Fitting a nanobody to an acidic face of a Roseovarius DNA primase

An acidic protein surface poses a problem of balance. Its carboxylates are well served by water, so a binder that covers them must offer something in return, while also fitting the small nonpolar patches between them. The target here is a DNA primase from Roseovarius, or possibly one domain of it, and the binder is a nanobody. All structures and outcomes are computed rather than measured, with each effect judged by how one predicted interface scores against another.

Target: MQRIFALALAALVLPGGALADKAADCAATTGIVADAVNERSGGNTQQGAIDVLTSDEGGIEEKYAPAVPMLVEWVYTLPEDQLNDAVAESFSEACLAHD

Starting nanobody: QVQLVESGGGPVEAGGSLRLSCAASGRTLSLYALAWFRQAPGKEREFLSVLRWARGKASIADSVKGRFTMSRDPAKITVYLQMNGLKPEDTAVYYCAATKGGYILGLREEDAYDDWGQGTQVTVSS

This is the structural model for those sequences.
């Protein structure tokens, strides 16, 4: 379920013309997922996480800023007992496996 | 546990430049944040910069913005602090620190960090 969800999200946010940059796109979006997990685990709200990630403090390139709300929303739907390091790792594997 | 080894410190004349290195080992860093701090004699430890390894873009403290930059080299598993326009008041022991997790604004706090290097001395002569 989460693995399929993560793959669909990665396909939706990646530019079609950036297929040659797949590894870079997957790394960047995985970093957003990892940060969303950290923000939620630290007690931030969904909107608070979006705000901080899209600020200068979040360190996200402008190209990926449009993906932030979708990825954060997905992370905030996860069961609390699944909020761990494996979320970002599973997302990365699904992203890299997607054609 | 991430092991951190700083290097590149030493004496430098005012107005000069220096690049510090912090080699990391022991674990995959994909979920880690790495930071630079410094401690001048008689002062509290001061936050300088932080980056999350997966993205590599750094946040720099206002006090050194424009003079200091932070970067990483994924191939060498190393972070750098480039210090330009050095002043005598930059004299301090410079520390590298790492933690897994942590929320973004909390990473400016020294208490957020689990692993610390031994520090490297920078001495800026007038």
């Amino acid at each position: 379920m989460q693995r399929i969800f993560a793959l669909a999200l990665a396909a939706l946010v990646l530019p079609g013309g950036a297929l040659a940059d797949k590894a870079a796109d997957c790394a960047a979006t995985t970093g957003i997922v990892a940060d969303a997990v950290n923000e939620r685990s630290g007690g931030n709200t969904q909107q608070g996480a979006i705000d901080v990630l899209t600020s200068d403090e979040g360190g996200i390139e402008e190209k990926y800023a449009p993906a932030v709300p979708m990825l954060v929303e997905w992370v905030y739907t996860l069961p609390e007992d699944q909020l761990n390091d494996a979320v970002a790792e599973s997302f990365s594997e699904a992203c890299l496996a997607h054609d | 546990q991430v092991q951190l080894v700083e290097s590149g410190g030493g004496p430098v004349e005012a107005g000069g430049s220096l690049r510090l290195s912090c080699a990391a080992s022991g674990r995959t860093l994909s979920l880690y944040a790495l930071a630079w701090f410094r401690q001048a004699p008689g002062k509290e430890r001061e936050f300088l910069s932080v980056l999350r390894w997966a993205r590599g873009k750094a946040s720099i403290a206002d006090s050194v913005k424009g003079r200091f930059t932070m970067s990483r080299d994924p191939a060498k598993i190393t972070v750098y602090l480039q210090m330009n326009g050095l002043k005598p008041e930059d004299t301090a022991v410079y520390y590298c620190a790492a933690t897994k997790g942590g929320y973004i604004l909390g990473l400016r706090e020294e208490d957020a960090y689990d692993d610390w290097g031994q520090g490297t001395q920078v001495t800026v002569s007038s």

Residues are numbered sequentially along each chain, not by an antibody scheme. At the outset, the nanobody's CDR2 loop faces the target's Asp35 and the stretch from Gly58 to Ile60, while CDR3 reaches Glu39, Val52, Glu57 and Asp85. Mutations are always in the nanobody, and each variant is built on and compared with the running best.

The first variant is Ile104Lys, in CDR3. The isoleucine lies against the target's Asp35, Val52, Leu53 and Glu57, and its backbone hydrogen-bonds to Glu39. The variant is a poorer predicted binder. No reliable pose emerges, perhaps because a charged amine is ill suited to a partly nonpolar spot, even with acids nearby.

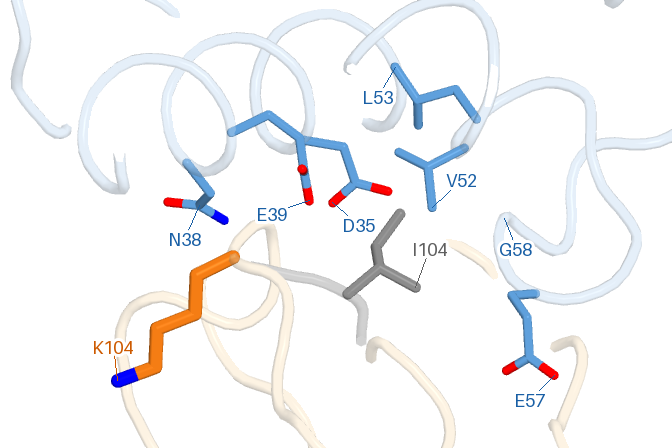
Ile104Lys overlaid on the earlier pose near target Asp35, Val52, Leu53 and Glu57, with the old side chain gray, the new one orange and target residues blue. These views use one predicted model apiece and draw its polar contacts as dashes; the text goes by what most predictions agree on, which may be fewer bonds.

Leu31Asn/Arg52Ser/Gly101Asn alters all three CDRs. Leu31 grazes the target's Ala34, Asp85 and Ala88, Arg52 forms a salt bridge with its Asp35, and Gly101 brushes its Asn38. The result is a predicted loss. The binder cannot be placed with confidence; removing the salt bridge is a plausible cause, though not an isolated one.

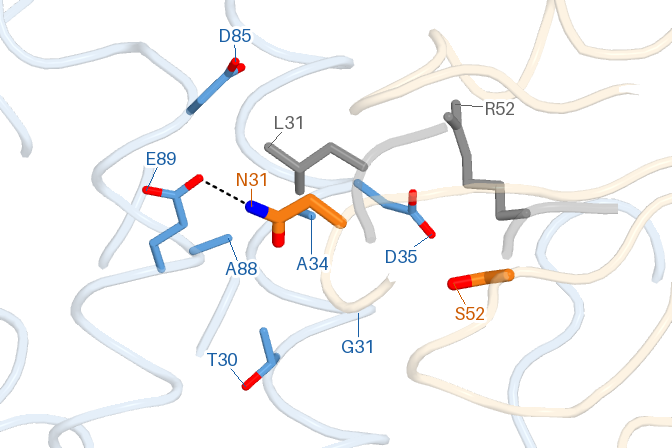
Leu31Asn and Arg52Ser with target Ala34, Asp35, Asp85 and Ala88.

Arg52Lys/Ser59Tyr/Gly101Trp revisits two of those positions and adds CDR2's Ser59, which just reaches the target's Glu57. The score is about level, so the starting design stays. Lysine keeps the positive charge, which may help, but the pose is too uncertain to show it.

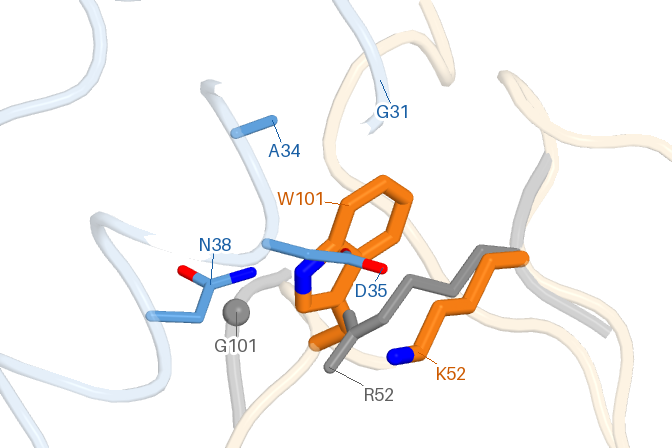
Gly101Trp and Arg52Lys overlaid on the earlier pose near target Asp35 and Asn38.

Arg52Leu/Gly102Gln replaces the same arginine and a CDR3 glycine that skims the target's Asn38. This variant is inferior by the score. It too lacks a dependable pose, and as with serine, the likely cost is the missing charge opposite the target's Asp35.

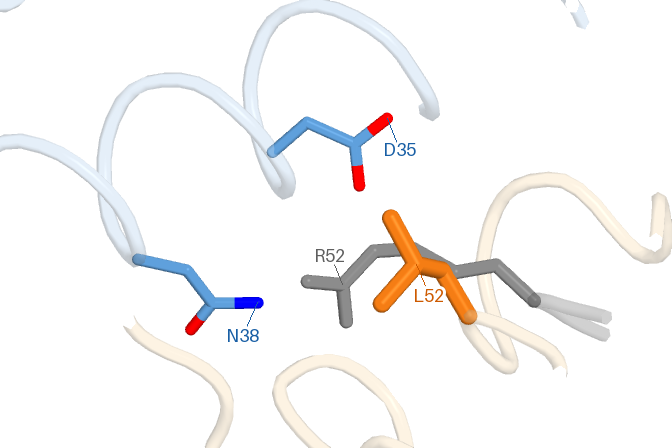
Arg52Leu with target Asp35 and Asn38.

In Arg55Lys/Tyr103His, the outgoing CDR2 arginine pairs with the target's Asp35, hydrogen-bonds to the Gly58 backbone and touches Ile60. The CDR3 tyrosine rests on the target's Glu39. A predicted loss follows. With no trustworthy pose, there are no contacts to say which mutation is responsible.

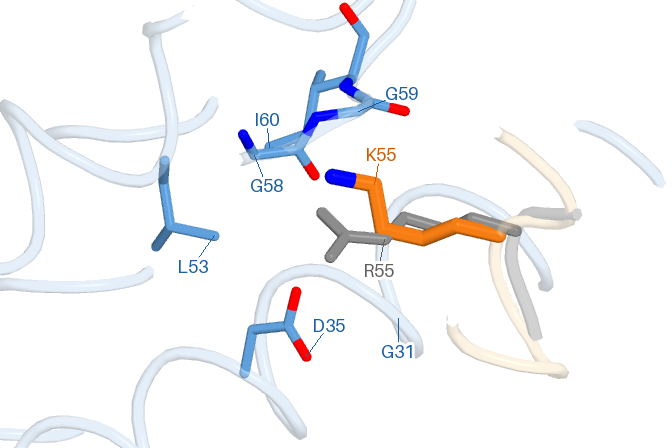
Arg55Lys overlaid on the earlier pose near target Asp35, Gly58 and Ile60.

Tyr103Arg changes only the tyrosine on the target's Glu39. It is a better predicted binder and becomes the running best. The arginine forms a salt bridge with Glu39, lies along the target's Gly42 and Asn44, and hydrogen-bonds to the Gly42 backbone. Its reach and charge both appear to suit this spot.

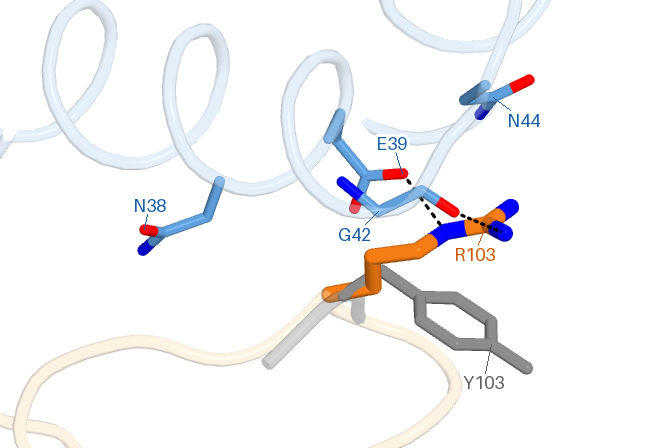
Tyr103Arg with target Glu39, Gly42 and Asn44.

Ile104Val shortens the side chain that now sits among the target's Asp35, Val52, Leu53, Glu57 and Gly58. The prediction is essentially unchanged, and isoleucine stays. Valine keeps the backbone bond to Glu39 and the contacts with Val52 and Glu57, suggesting that the others matter less.

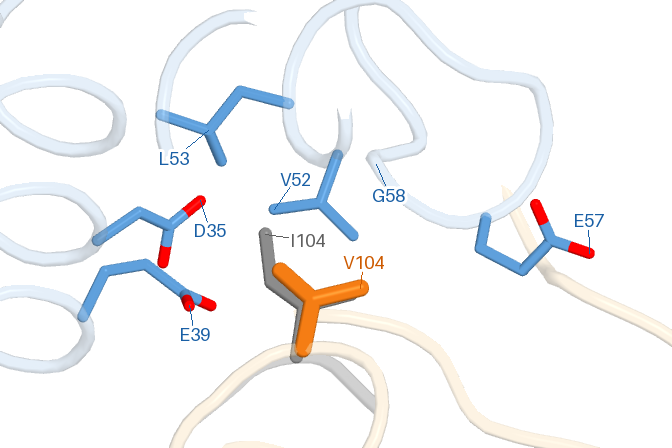
Ile104Val with target Glu39, Val52, Leu53 and Glu57.

Ile104Leu/Leu105Tyr/Arg108Tyr changes that isoleucine along with two CDR3 neighbors: Leu105, against the target's Val52 and Glu57, and Arg108, now only grazing Glu57. The combination is inferior by the score. Leu104 keeps the same contacts as valine, Tyr105 keeps its predecessor's, and Tyr108 hydrogen-bonds to Glu57, so the contacts do not readily explain the loss.

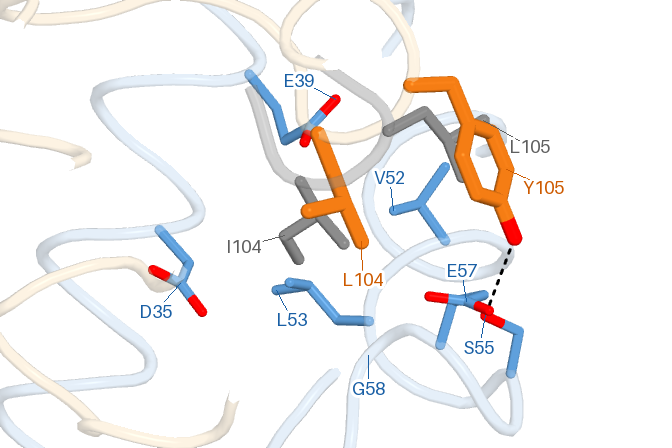
Ile104Leu and Leu105Tyr with target Glu39, Val52 and Glu57.

Gly56Glu/Leu105Arg alters a CDR2 glycine with no steady target contact and the leucine on the target's Val52 and Glu57. The pair gives a predicted gain and is carried forward. Arg105 retains the leucine's contacts and adds a salt bridge to Glu57, while Glu56 lands near the like charge of the target's Glu61. The arginine is the likelier contributor, although neither mutation is tested alone.

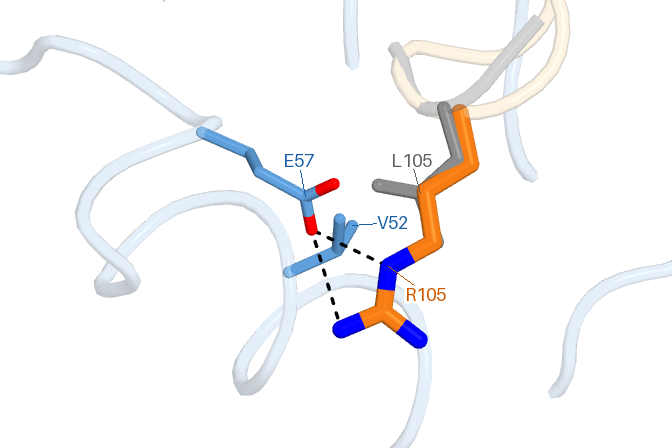
Leu105Arg with target Val52 and Glu57.

Gly101Asn, now by itself, adds a side chain where glycine brushes the target's Asn38. It makes no real difference to the score and is not kept. The asparagine touches Asn38 just as lightly.

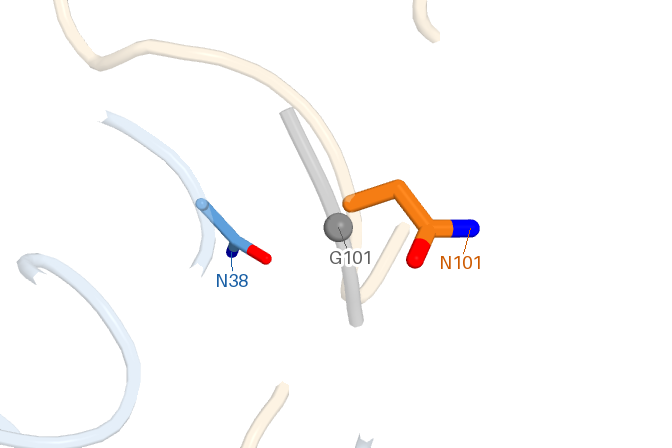
Gly101Asn with target Asn38.

Arg103Ser shortens the residue that pairs with the target's Glu39 and extends to Gly42 and Asn44. The predicted loss is large. Serine still touches Glu39 but gives up the salt bridge and the more distant contacts, and the binder's Leu31 slips off the target's Ala88. Charge and length probably both count at position 103.

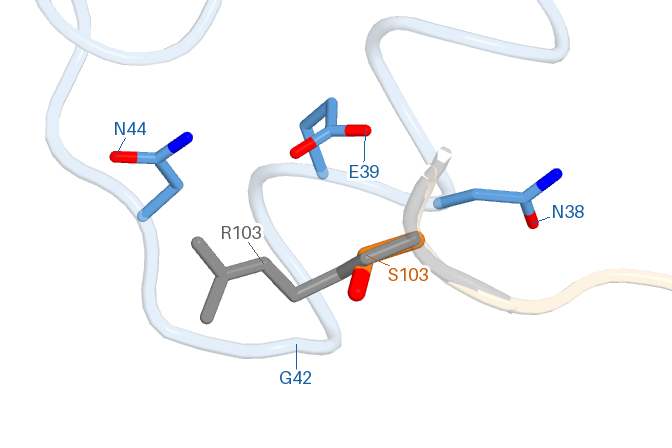
Arg103Ser with target Glu39, Gly42 and Asn44.

Arg108Phe replaces an arginine that, in the running best, forms a salt bridge with the target's Glu57. The variant is superior by the score and takes over. The phenylalanine hardly meets Glu57, but other contacts shift. The binder's Leu31 leaves the target's Ala88 for Ala34 and Val37 and gains a backbone hydrogen bond to Asn38, while the binder's Glu56 moves away from the target's Glu61. The benefit may be an indirect reseating, affordable because Arg105 already pairs with Glu57.

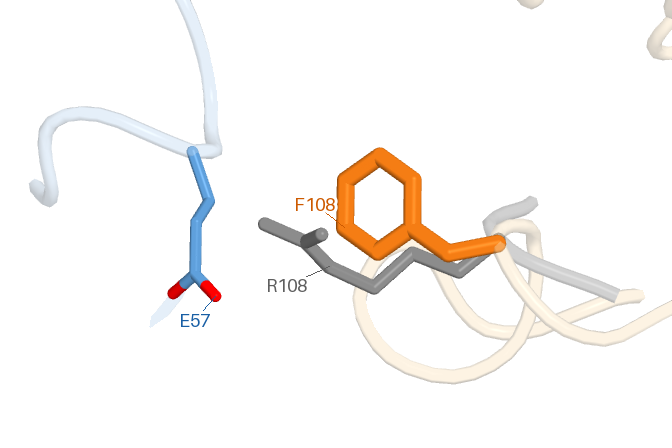
Arg108Phe with target Glu57.

Arg103Tyr restores the original residue in place of the arginine, which bridges to the target's Glu39, lies on Gly42 and hydrogen-bonds to Asn44. This is a far poorer predicted binder. No convincing pose is found, consistent with a neutral ring being unable to stand in for a long, charged side chain.

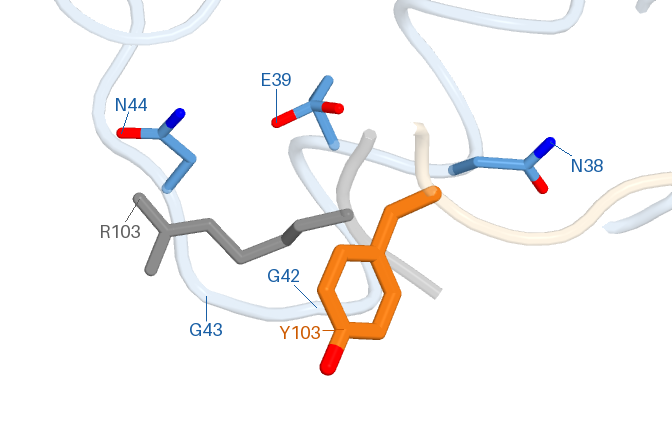
Arg103Tyr with target Glu39, Gly42 and Asn44.

Leu31His changes the CDR1 leucine now nestled among the target's Ala34, Val37, Asn84 and Asp85, with its backbone bonded to Asn38. A large predicted loss results. Histidine holds on to Asp85 alone, and the binder's Gly101 also loses a backbone bond to Asn38. A polar ring seems to fit the alanine and valine patch badly.

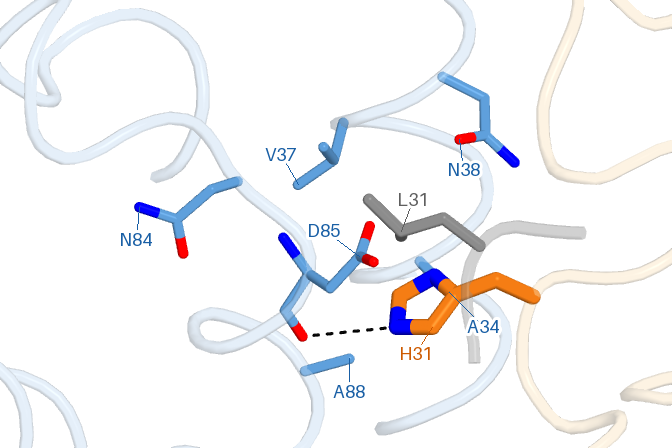
Leu31His with target Ala34, Val37, Asn38 and Asp85.

Arg55Gly/Gly101Asn/Gly102Gln removes an arginine that pairs with the target's Asp35, touches Gly31 and Ile60, and hydrogen-bonds to the backbone of Gly58 and Gly59. It also replaces the two glycines beside the target's Asn38. The variant is a better predicted binder and becomes the running best. Gly55 merely skims the target, but the binder's Lys57 now hydrogen-bonds to the target's Gly59 backbone. Asn101 keeps the backbone bond to Asn38 and adds contact with the target's Ser41, while Gln102 stays marginal. These additions may offset the lost arginine, but no single mutation can be credited, and Gly101Asn alone was neutral on an earlier design.

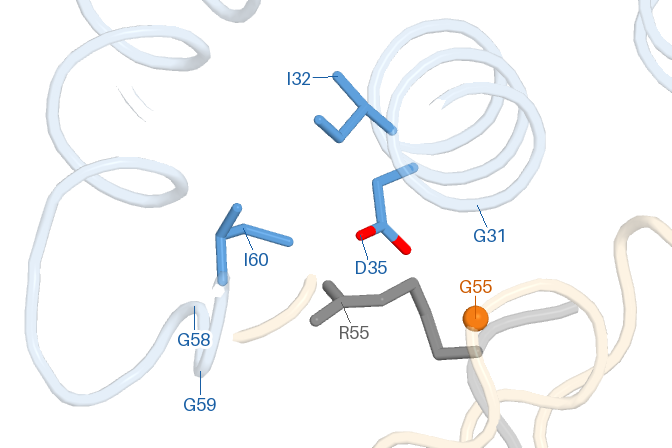
Arg55Gly with target Gly31, Asp35, Gly58, Gly59 and Ile60.

Ile104Met replaces the isoleucine that now rests on the target's Val52 and bonds through its backbone to Glu39. By the score, it is far inferior. Its pose is uncertain, but only valine has matched isoleucine here, hinting that branching next to the backbone helps hold the loop in shape.

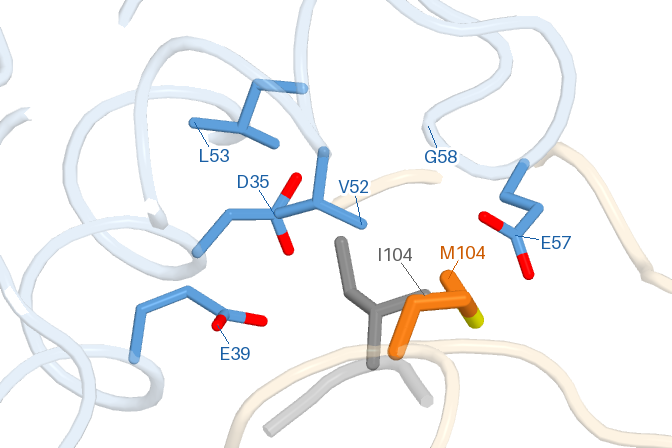
Ile104Met overlaid on the earlier pose near target Glu39, Val52 and Glu57.

The best design overall carries Arg55Gly/Gly56Glu/Gly101Asn/Gly102Gln/Tyr103Arg/Leu105Arg/Arg108Phe. It is a far better predicted binder than the starting nanobody, and its interface is modelled with confidence.

Final nanobody: QVQLVESGGGPVEAGGSLRLSCAASGRTLSLYALAWFRQAPGKEREFLSVLRWAGEKASIADSVKGRFTMSRDPAKITVYLQMNGLKPEDTAVYYCAATKNQRIRGLFEEDAYDDWGQGTQVTVSS

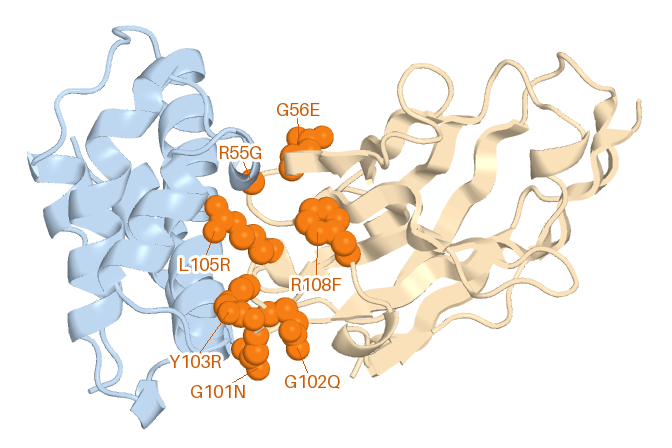
The whole final complex, with the target pale blue, the binder pale orange and side chains that differ from the start as orange spheres.

For this target, the predictions favor well-placed positive side chains opposite the acids. Arginine at binder position 103, lying along the target's Glu39, Gly42 and Asn44, has the clearest support, although its salt bridge is not seen in the final model. The binder's Arg52, Lys100 and Arg105 pair with the target's Asp35, Asp85 and Glu57, respectively. Between these, the predictions favor aliphatic residues: leucine at binder position 31 against the target's Ala34 and Val37, and isoleucine or valine at 104 against its Val52. Hydrogen bonds from the binder's backbone to the target's Asn38 and Glu39, and from the binder's Lys57 to the target's Gly59 backbone, complete the fit.

The predictions argue against serine or tyrosine at binder position 103, histidine at 31, lysine or methionine at 104 and, less certainly, an uncharged residue at 52. Nor do they reward every salt bridge: the arginines at 55 and 108 are both dispensable in designs where another arginine serves the same acid.